# Substitutions in a minibinder against holo-[acyl-carrier-protein] synthase

The target is holo-[acyl-carrier-protein] synthase from Oscillospiraceae.

Target sequence: MIQLGFDAAQVSRLEKSMRNPRFCERVFSAQENALIAAKLRPAETAAAHFAAKEALGKALRCGIFGFDLRQAAVLRRPDGSPCFAFSGELAGRMEQLGLTAEVSLSHEGGYAFACVLLQPGR

Starting binder: NDNFSPGQRAELEVGKQRILAAKRRVLAENPDLSRGDRRMIQLMIAFFQRVGEVRVADQIEAVEQALAYLARIDSPDVDALMALLRERRALLRQ

Modelled complex:
Amino acid sequence: MIQLGFDAAQVSRLEKSMRNPRFCERVFSAQENALIAAKLRPAETAAAHFAAKEALGKALRCGIFGFDLRQAAVLRRPDGSPCFAFSGELAGRMEQLGLTAEVSLSHEGGYAFACVLLQPGR
Amino acid sequence: NDNFSPGQRAELEVGKQRILAAKRRVLAENPDLSRGDRRMIQLMIAFFQRVGEVRVADQIEAVEQALAYLARIDSPDVDALMALLRERRALLRQ
């Protein structure tokens, strides 16, 4: 099974939401919050991570209410490229479905974009 | 998956190969593309390389998402890729 998900998130809306630390705690894993806080433009990075979680929900056909967003942590490989680190119930679901998720991120014009490709694992 | 004729399936296959070639041209001939745009284009078009038994409705949705993203990029090579994606959408809808 192969599926594509795409989403865009407005950076200024994320910046407003991030003023409430409970938002960040509910949406981002601890590892993500540390990564976001260390970036030169944290709101841009947060918007990209949020868009990635929305794109994942679209690819899974369940939306962002279909999983704990913190369980789909968006991290960085050594070469700087984004990747998912799945945890908890979502990790079990991905393993049970035999799926992997590739993710790409970009930003332009006050928006962050994410694309997620779901495909069979090895 | 759907009721495409052998001729229509051949047309879809030719269109896929043209889309993959157009993606390669975009990535090779546009050094000004950001790393983010390159990764986005690579991933979106990788979907069409591996569609297999994907539902027609999901294929149409993927074309529409790719067109929406690519419209932000000012490049004749991207315009050519978008034209091929529109042709694919039309074939999928018949």

All structures and binding effects here are computed predictions, untested by experiment.

## Round 1: Leu43Arg

In the starting design, our first reference, Leu43 on helix 2 rests against target Glu102, Val103, Ser104, Cys115 and Leu117. If Leu43Arg were made, binding would probably be severely compromised. The variant has no reliable placement, perhaps because a long, charged side chain fits poorly against Cys115 and Leu117.

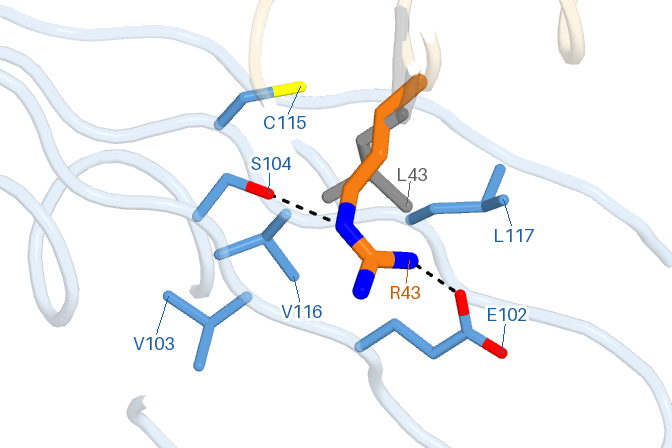
Leu43Arg, with the old side chain gray, the new one orange, and target residues including Glu102, Cys115 and Leu117 blue. These views use one predicted model apiece and draw its polar contacts as dashes; some don't hold up in repeat predictions, and the text doesn't count them.

## Round 2: Leu43Lys

Lysine now replaces the same leucine on the target's strands. Leu43Lys is worth a look because it is predicted to impair binding greatly. Again no convincing complex emerges, suggesting that the nearby target Glu102 cannot compensate for burying a positive charge.

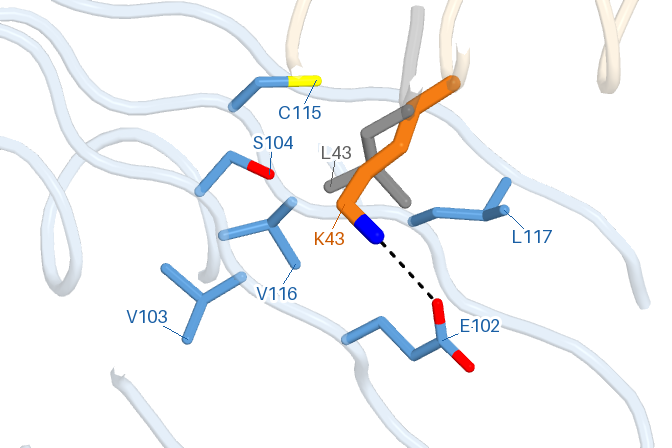
Leu43Lys beside target Glu102, Cys115 and Leu117.

## Round 3: Met40Val/Ala46Arg/Arg55Pro

On helix 2, Met40 contacts target Phe6, Ser104, Leu105, Phe113, Ala114 and Cys115, while Ala46 grazes target Leu117. The binder's loop residue Arg55 has no lasting partner. Binding is evaluated for Met40Val/Ala46Arg/Arg55Pro, which is predicted to help, and this variant becomes the reference.

Val40 keeps target Phe6 and Cys115, Arg46 lies against target Leu117 and hydrogen-bonds to Gln119, and Pro55 brushes target Gln3. Binder Arg39 also gains a salt bridge to target Glu102. The added polar contacts may contribute, but no single substitution can be credited.

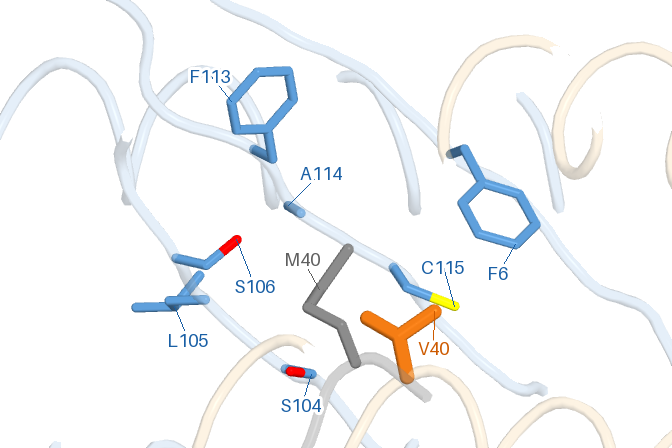
Met40Val beside target Phe6, Ser104, Phe113 and Cys115.

## Round 4: Val40Ile/Phe47Met/Arg72Gln

Val40 touches target Phe6 and Cys115, and Phe47, further along helix 2, covers target Ile2, Gln3, Leu4 and Leu117. On helix 3, Arg72 forms a salt bridge with target Glu108 and meets Phe113. Seemingly, the variant's predicted affinity is far lower than the reference's. Without a dependable bound structure, the effects of added bulk, a lost ring and a lost charge cannot be separated.

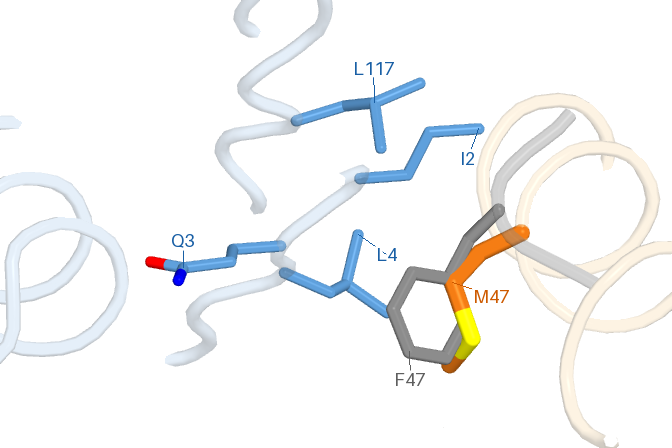
Phe47Met beside target Ile2, Gln3, Leu4 and Leu117.

## Round 5: Gln65Met

Gln65 on helix 3 lies against target Phe6 and hydrogen-bonds to its backbone. Computationally, the binder carrying Gln65Met binds unfavorably compared with the reference. Met65 touches target Gly5 and Phe6 but loses the hydrogen bond, and binder Arg39 loses its salt bridge. The exposed strand backbone probably prefers an amide partner to a nonpolar one.

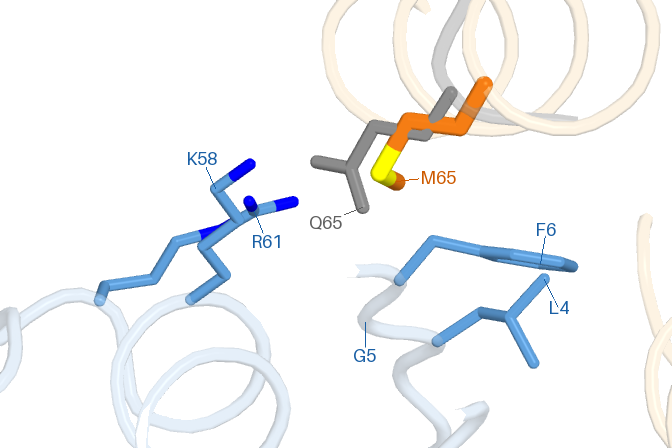
Gln65Met beside target Gly5, Phe6 and Lys58.

## Round 6: Arg39Tyr/Asp58Ser/Arg72Phe

Arg39 on helix 2 and Asp58 and Arg72 on helix 3 form salt bridges with target Glu102, Arg61 and Glu108, respectively. If these substitutions were made, binding would probably be compromised.

Tyr39 makes a backbone hydrogen bond with target Ser104, Ser58 keeps a hydrogen bond to target Gln3, and Phe72 meets target Glu108, Tyr111 and Phe113. These contacts apparently fail to replace the charge pairs.

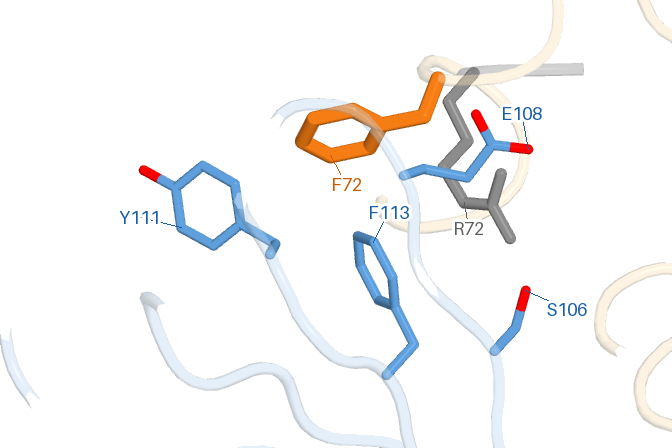
Arg72Phe beside target Glu108, Tyr111 and Phe113.

## Round 7: Val40Thr/Phe47Gln

Val40 sits on target Phe6 and Cys115, and Phe47 on the patch around target Leu4. Val40Thr/Phe47Gln merits a look because it sharply impairs modeled binding. Thr40 hydrogen-bonds to target Ser104 but leaves Phe6, while Gln47 retains only target Leu4. Lost hydrophobic packing is the likely cause, though each position's share is unknown.

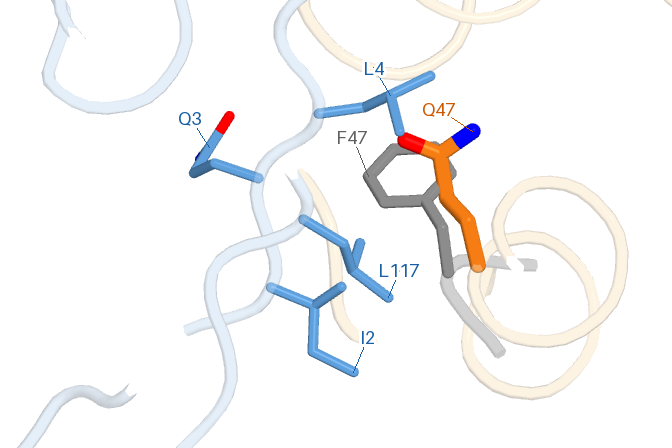
Phe47Gln beside target Ile2, Gln3, Leu4 and Leu117.

## Round 8: Arg46Asn/Glu61Asp/Tyr69Lys

Arg46 reaches target Leu117 and Gln119. On helix 3, Glu61 skims target Arg61, while Tyr69 contacts target Phe6 and Phe113 and hydrogen-bonds to Ser106. Binding is evaluated for the combination, which is predicted to hurt badly. No trustworthy arrangement is found; shorter reach and the loss of an aromatic ring are both plausible causes.

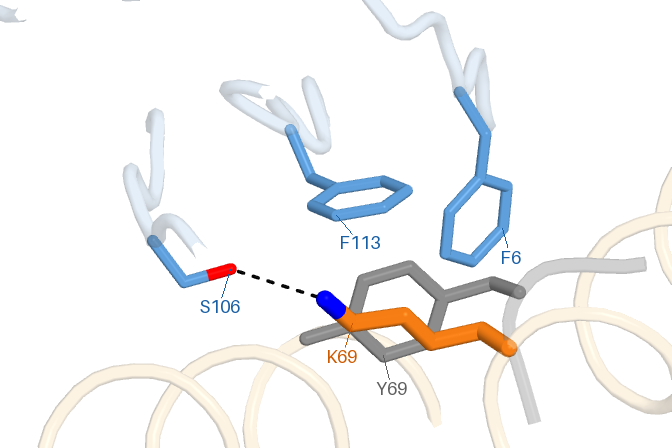
Tyr69Lys beside target Phe6, Ser106 and Phe113.

## Round 9: Ala62Leu

Ala62 on helix 3 touches target Leu4. The Ala62Leu variant's computed affinity appears much lower than the reference's. Leu62 still meets that leucine, but binder Arg39 loses target Glu102 and Ser104, and Asp58 no longer rests against target Gln3. The larger side chain may wedge a close-fitting interface apart.

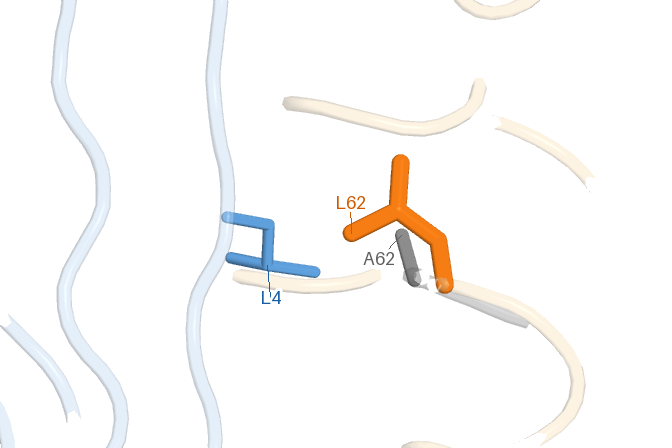
Ala62Leu beside target Leu4.

## Round 10: Gly36Leu/Arg46Gln/Ala62Leu

The backbone of Gly36 on helix 2 hydrogen-bonds to target Ser104. Arg46 contacts target Leu117 and Gln119, and Ala62 meets target Leu4. Computationally, this variant binds very unfavorably compared with the reference. Its position on the target is uncertain, and since Ala62Leu alone is already costly, we learn little about the other substitutions.

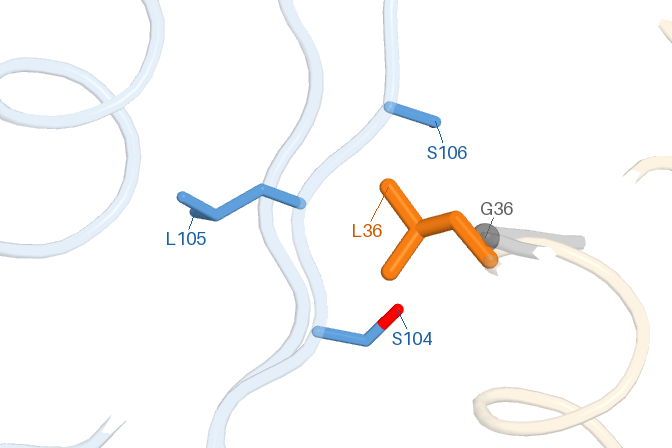
Gly36Leu, with the variant overlaid on the earlier design's pose, beside target Ser104, Leu105 and Ser106.

## Round 11: Asp58Gln/Ala66Gln/Arg72Ser

Along helix 3, Asp58 engages target Gln3 and Arg61, Ala66 touches target Phe6, and Arg72 meets target Glu108 and Phe113. If these substitutions were made, binding would probably suffer greatly.

The binder docks differently: Gln58 hydrogen-bonds to the backbone of target Lys58, Gln66 contacts target Phe6, and Ser72 has no stable partner. Lost salt bridges or extra bulk at position 66 could drive the shift.

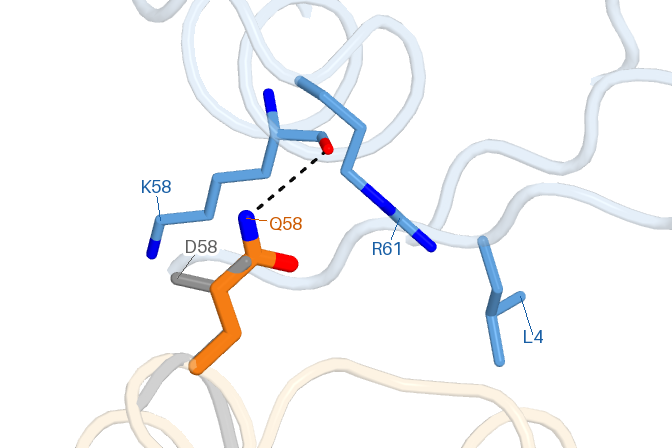
Asp58Gln, with the old binder overlaid on the new pose, beside target Leu4, Lys58 and Arg61.

## Round 12: Gly36His

Gly36, with its backbone hydrogen bond to target Ser104, now changes alone. Gly36His deserves a look because it is expected to impair binding. His36 contacts target Leu105 and Ser106, but the backbone bond disappears, as does the bond from binder Tyr69 to target Ser106. Glycine probably allows a closer approach.

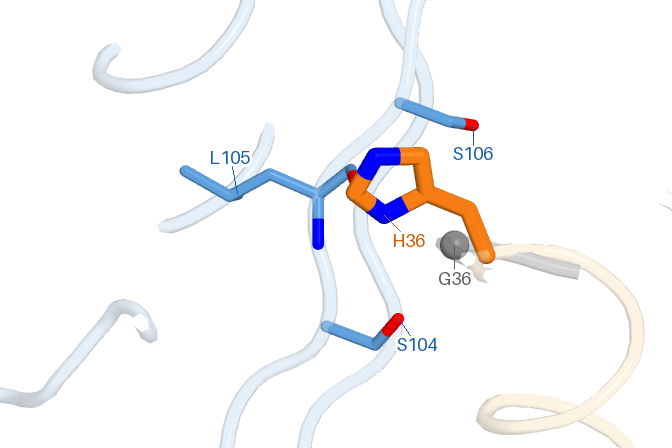
Gly36His beside target Ser104, Leu105 and Ser106.

## Round 13: Asp58Arg

Asp58 hydrogen-bonds to target Gln3 and pairs with target Arg61. Binding is evaluated for Asp58Arg, which hurts it in the prediction. Arg58 keeps the Gln3 bond and adds one to the backbone of target Ala59, but puts a positive charge beside Arg61. Trading attraction for repulsion likely outweighs the extra bond.

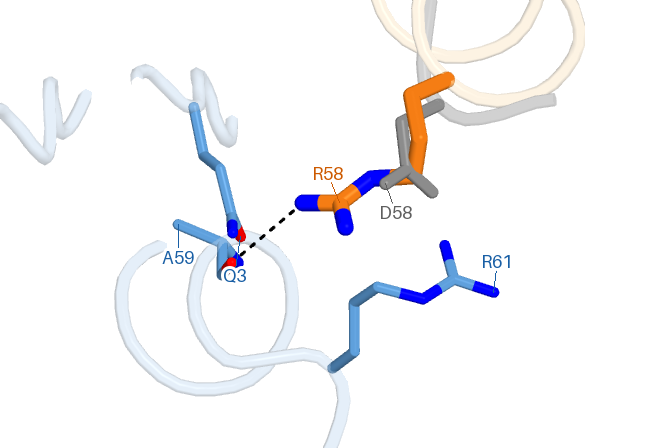
Asp58Arg beside target Gln3, Ala59 and Arg61.

## Round 14: Phe47Tyr

Phe47 covers target Ile2, Gln3, Leu4 and Leu117. Seemingly, the Phe47Tyr variant's predicted affinity is higher than that of the reference, which it replaces. Tyr47 touches the same residues, so the ring's packing is preserved, but the contacts do not explain the gain.

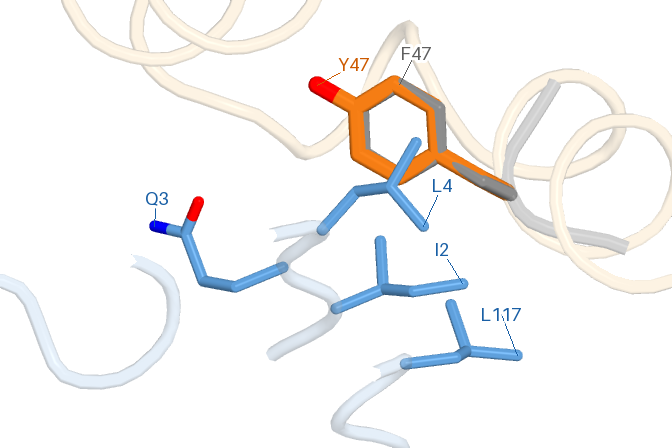
Phe47Tyr beside target Ile2, Gln3, Leu4 and Leu117.

## Round 15: Arg39Leu/Gln65Phe/Tyr69His

Arg39 pairs with target Glu102, Gln65 bonds to the backbone of target Phe6, and Tyr69 contacts target Phe6, Ser106 and Phe113. Computationally, the variant binds far less favorably than the reference. It finds no well-defined binding position, possibly because a salt bridge and a hydrogen-bonding amide are removed together.

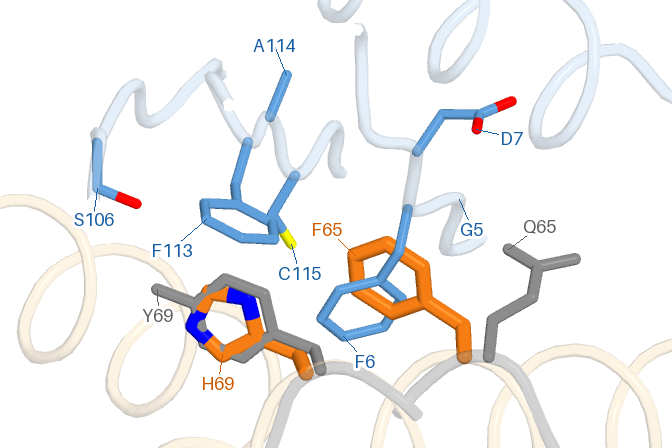
Gln65Phe/Tyr69His, with the variant overlaid on the earlier design's pose, beside target Phe6, Ser106 and Phe113.

## Round 16: Lys23Met/Gly52Asp

Neither Lys23 on helix 1 nor Gly52 on helix 2 consistently touches the target. If Lys23Met/Gly52Asp were made, binding would probably be improved, so both substitutions are kept. The new residues also lack lasting target contacts, leaving the result unexplained, although an effect on the binder's own fold is possible.

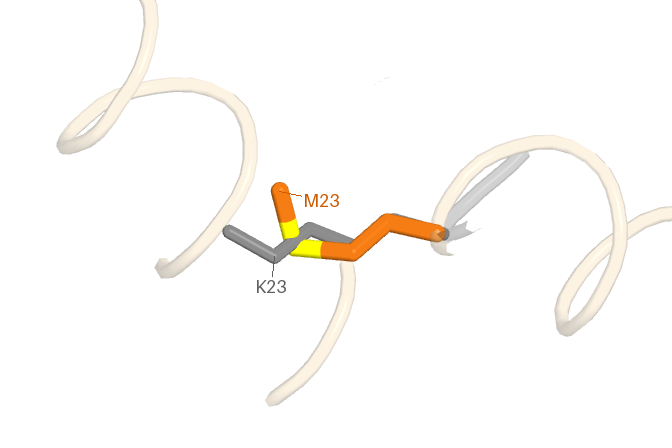
Lys23Met, with no target residue near enough to draw.

## The resulting design

The best design carries Lys23Met/Met40Val/Ala46Arg/Phe47Tyr/Gly52Asp/Arg55Pro. It is predicted to bind far better than the start, with a confidently modeled interface.

Final binder: NDNFSPGQRAELEVGKQRILAAMRRVLAENPDLSRGDRRVIQLMIRYFQRVDEVPVADQIEAVEQALAYLARIDSPDVDALMALLRERRALLRQ

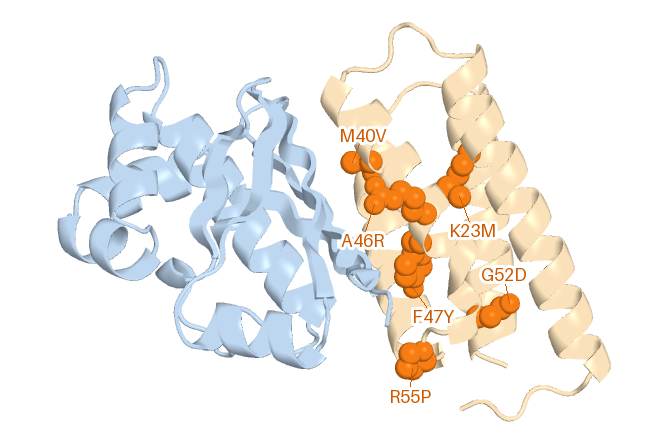
The final complex, with the target pale blue, the binder pale orange and side chains that differ from the start as orange spheres.

## What this target wants from a binder

The predictions favor a hydrophobic center, laid by helices 2 and 3 across the target's strands. Binder Val40 and Leu43 cover target Phe6, Cys115 and Leu117, with binder Met44, Ala66 and Tyr69 also gathered around Phe6. Position 47 appears to suit an aromatic ring against target Leu4 and Leu117, with tyrosine preferred to phenylalanine.

Around that center, they favor matched polar partners: Gln65 for the backbone of target Phe6, acidic residues at 58 and 61 for target Arg61, and Arg72 for target Glu108. In the final design, Arg46 bonds to target Gln119 and supplies the salt bridge to target Glu102 earlier made by binder Arg39.

Single substitutions argue against a positive charge at binder position 43 or 58, bulk in place of Gly36 or Ala62, and loss of the amide at 65. Making positions 40 and 47 polar together, as threonine and glutamine, is also disfavored. A new contact seldom improves predicted binding here when it costs an existing salt bridge, backbone hydrogen bond or close fit.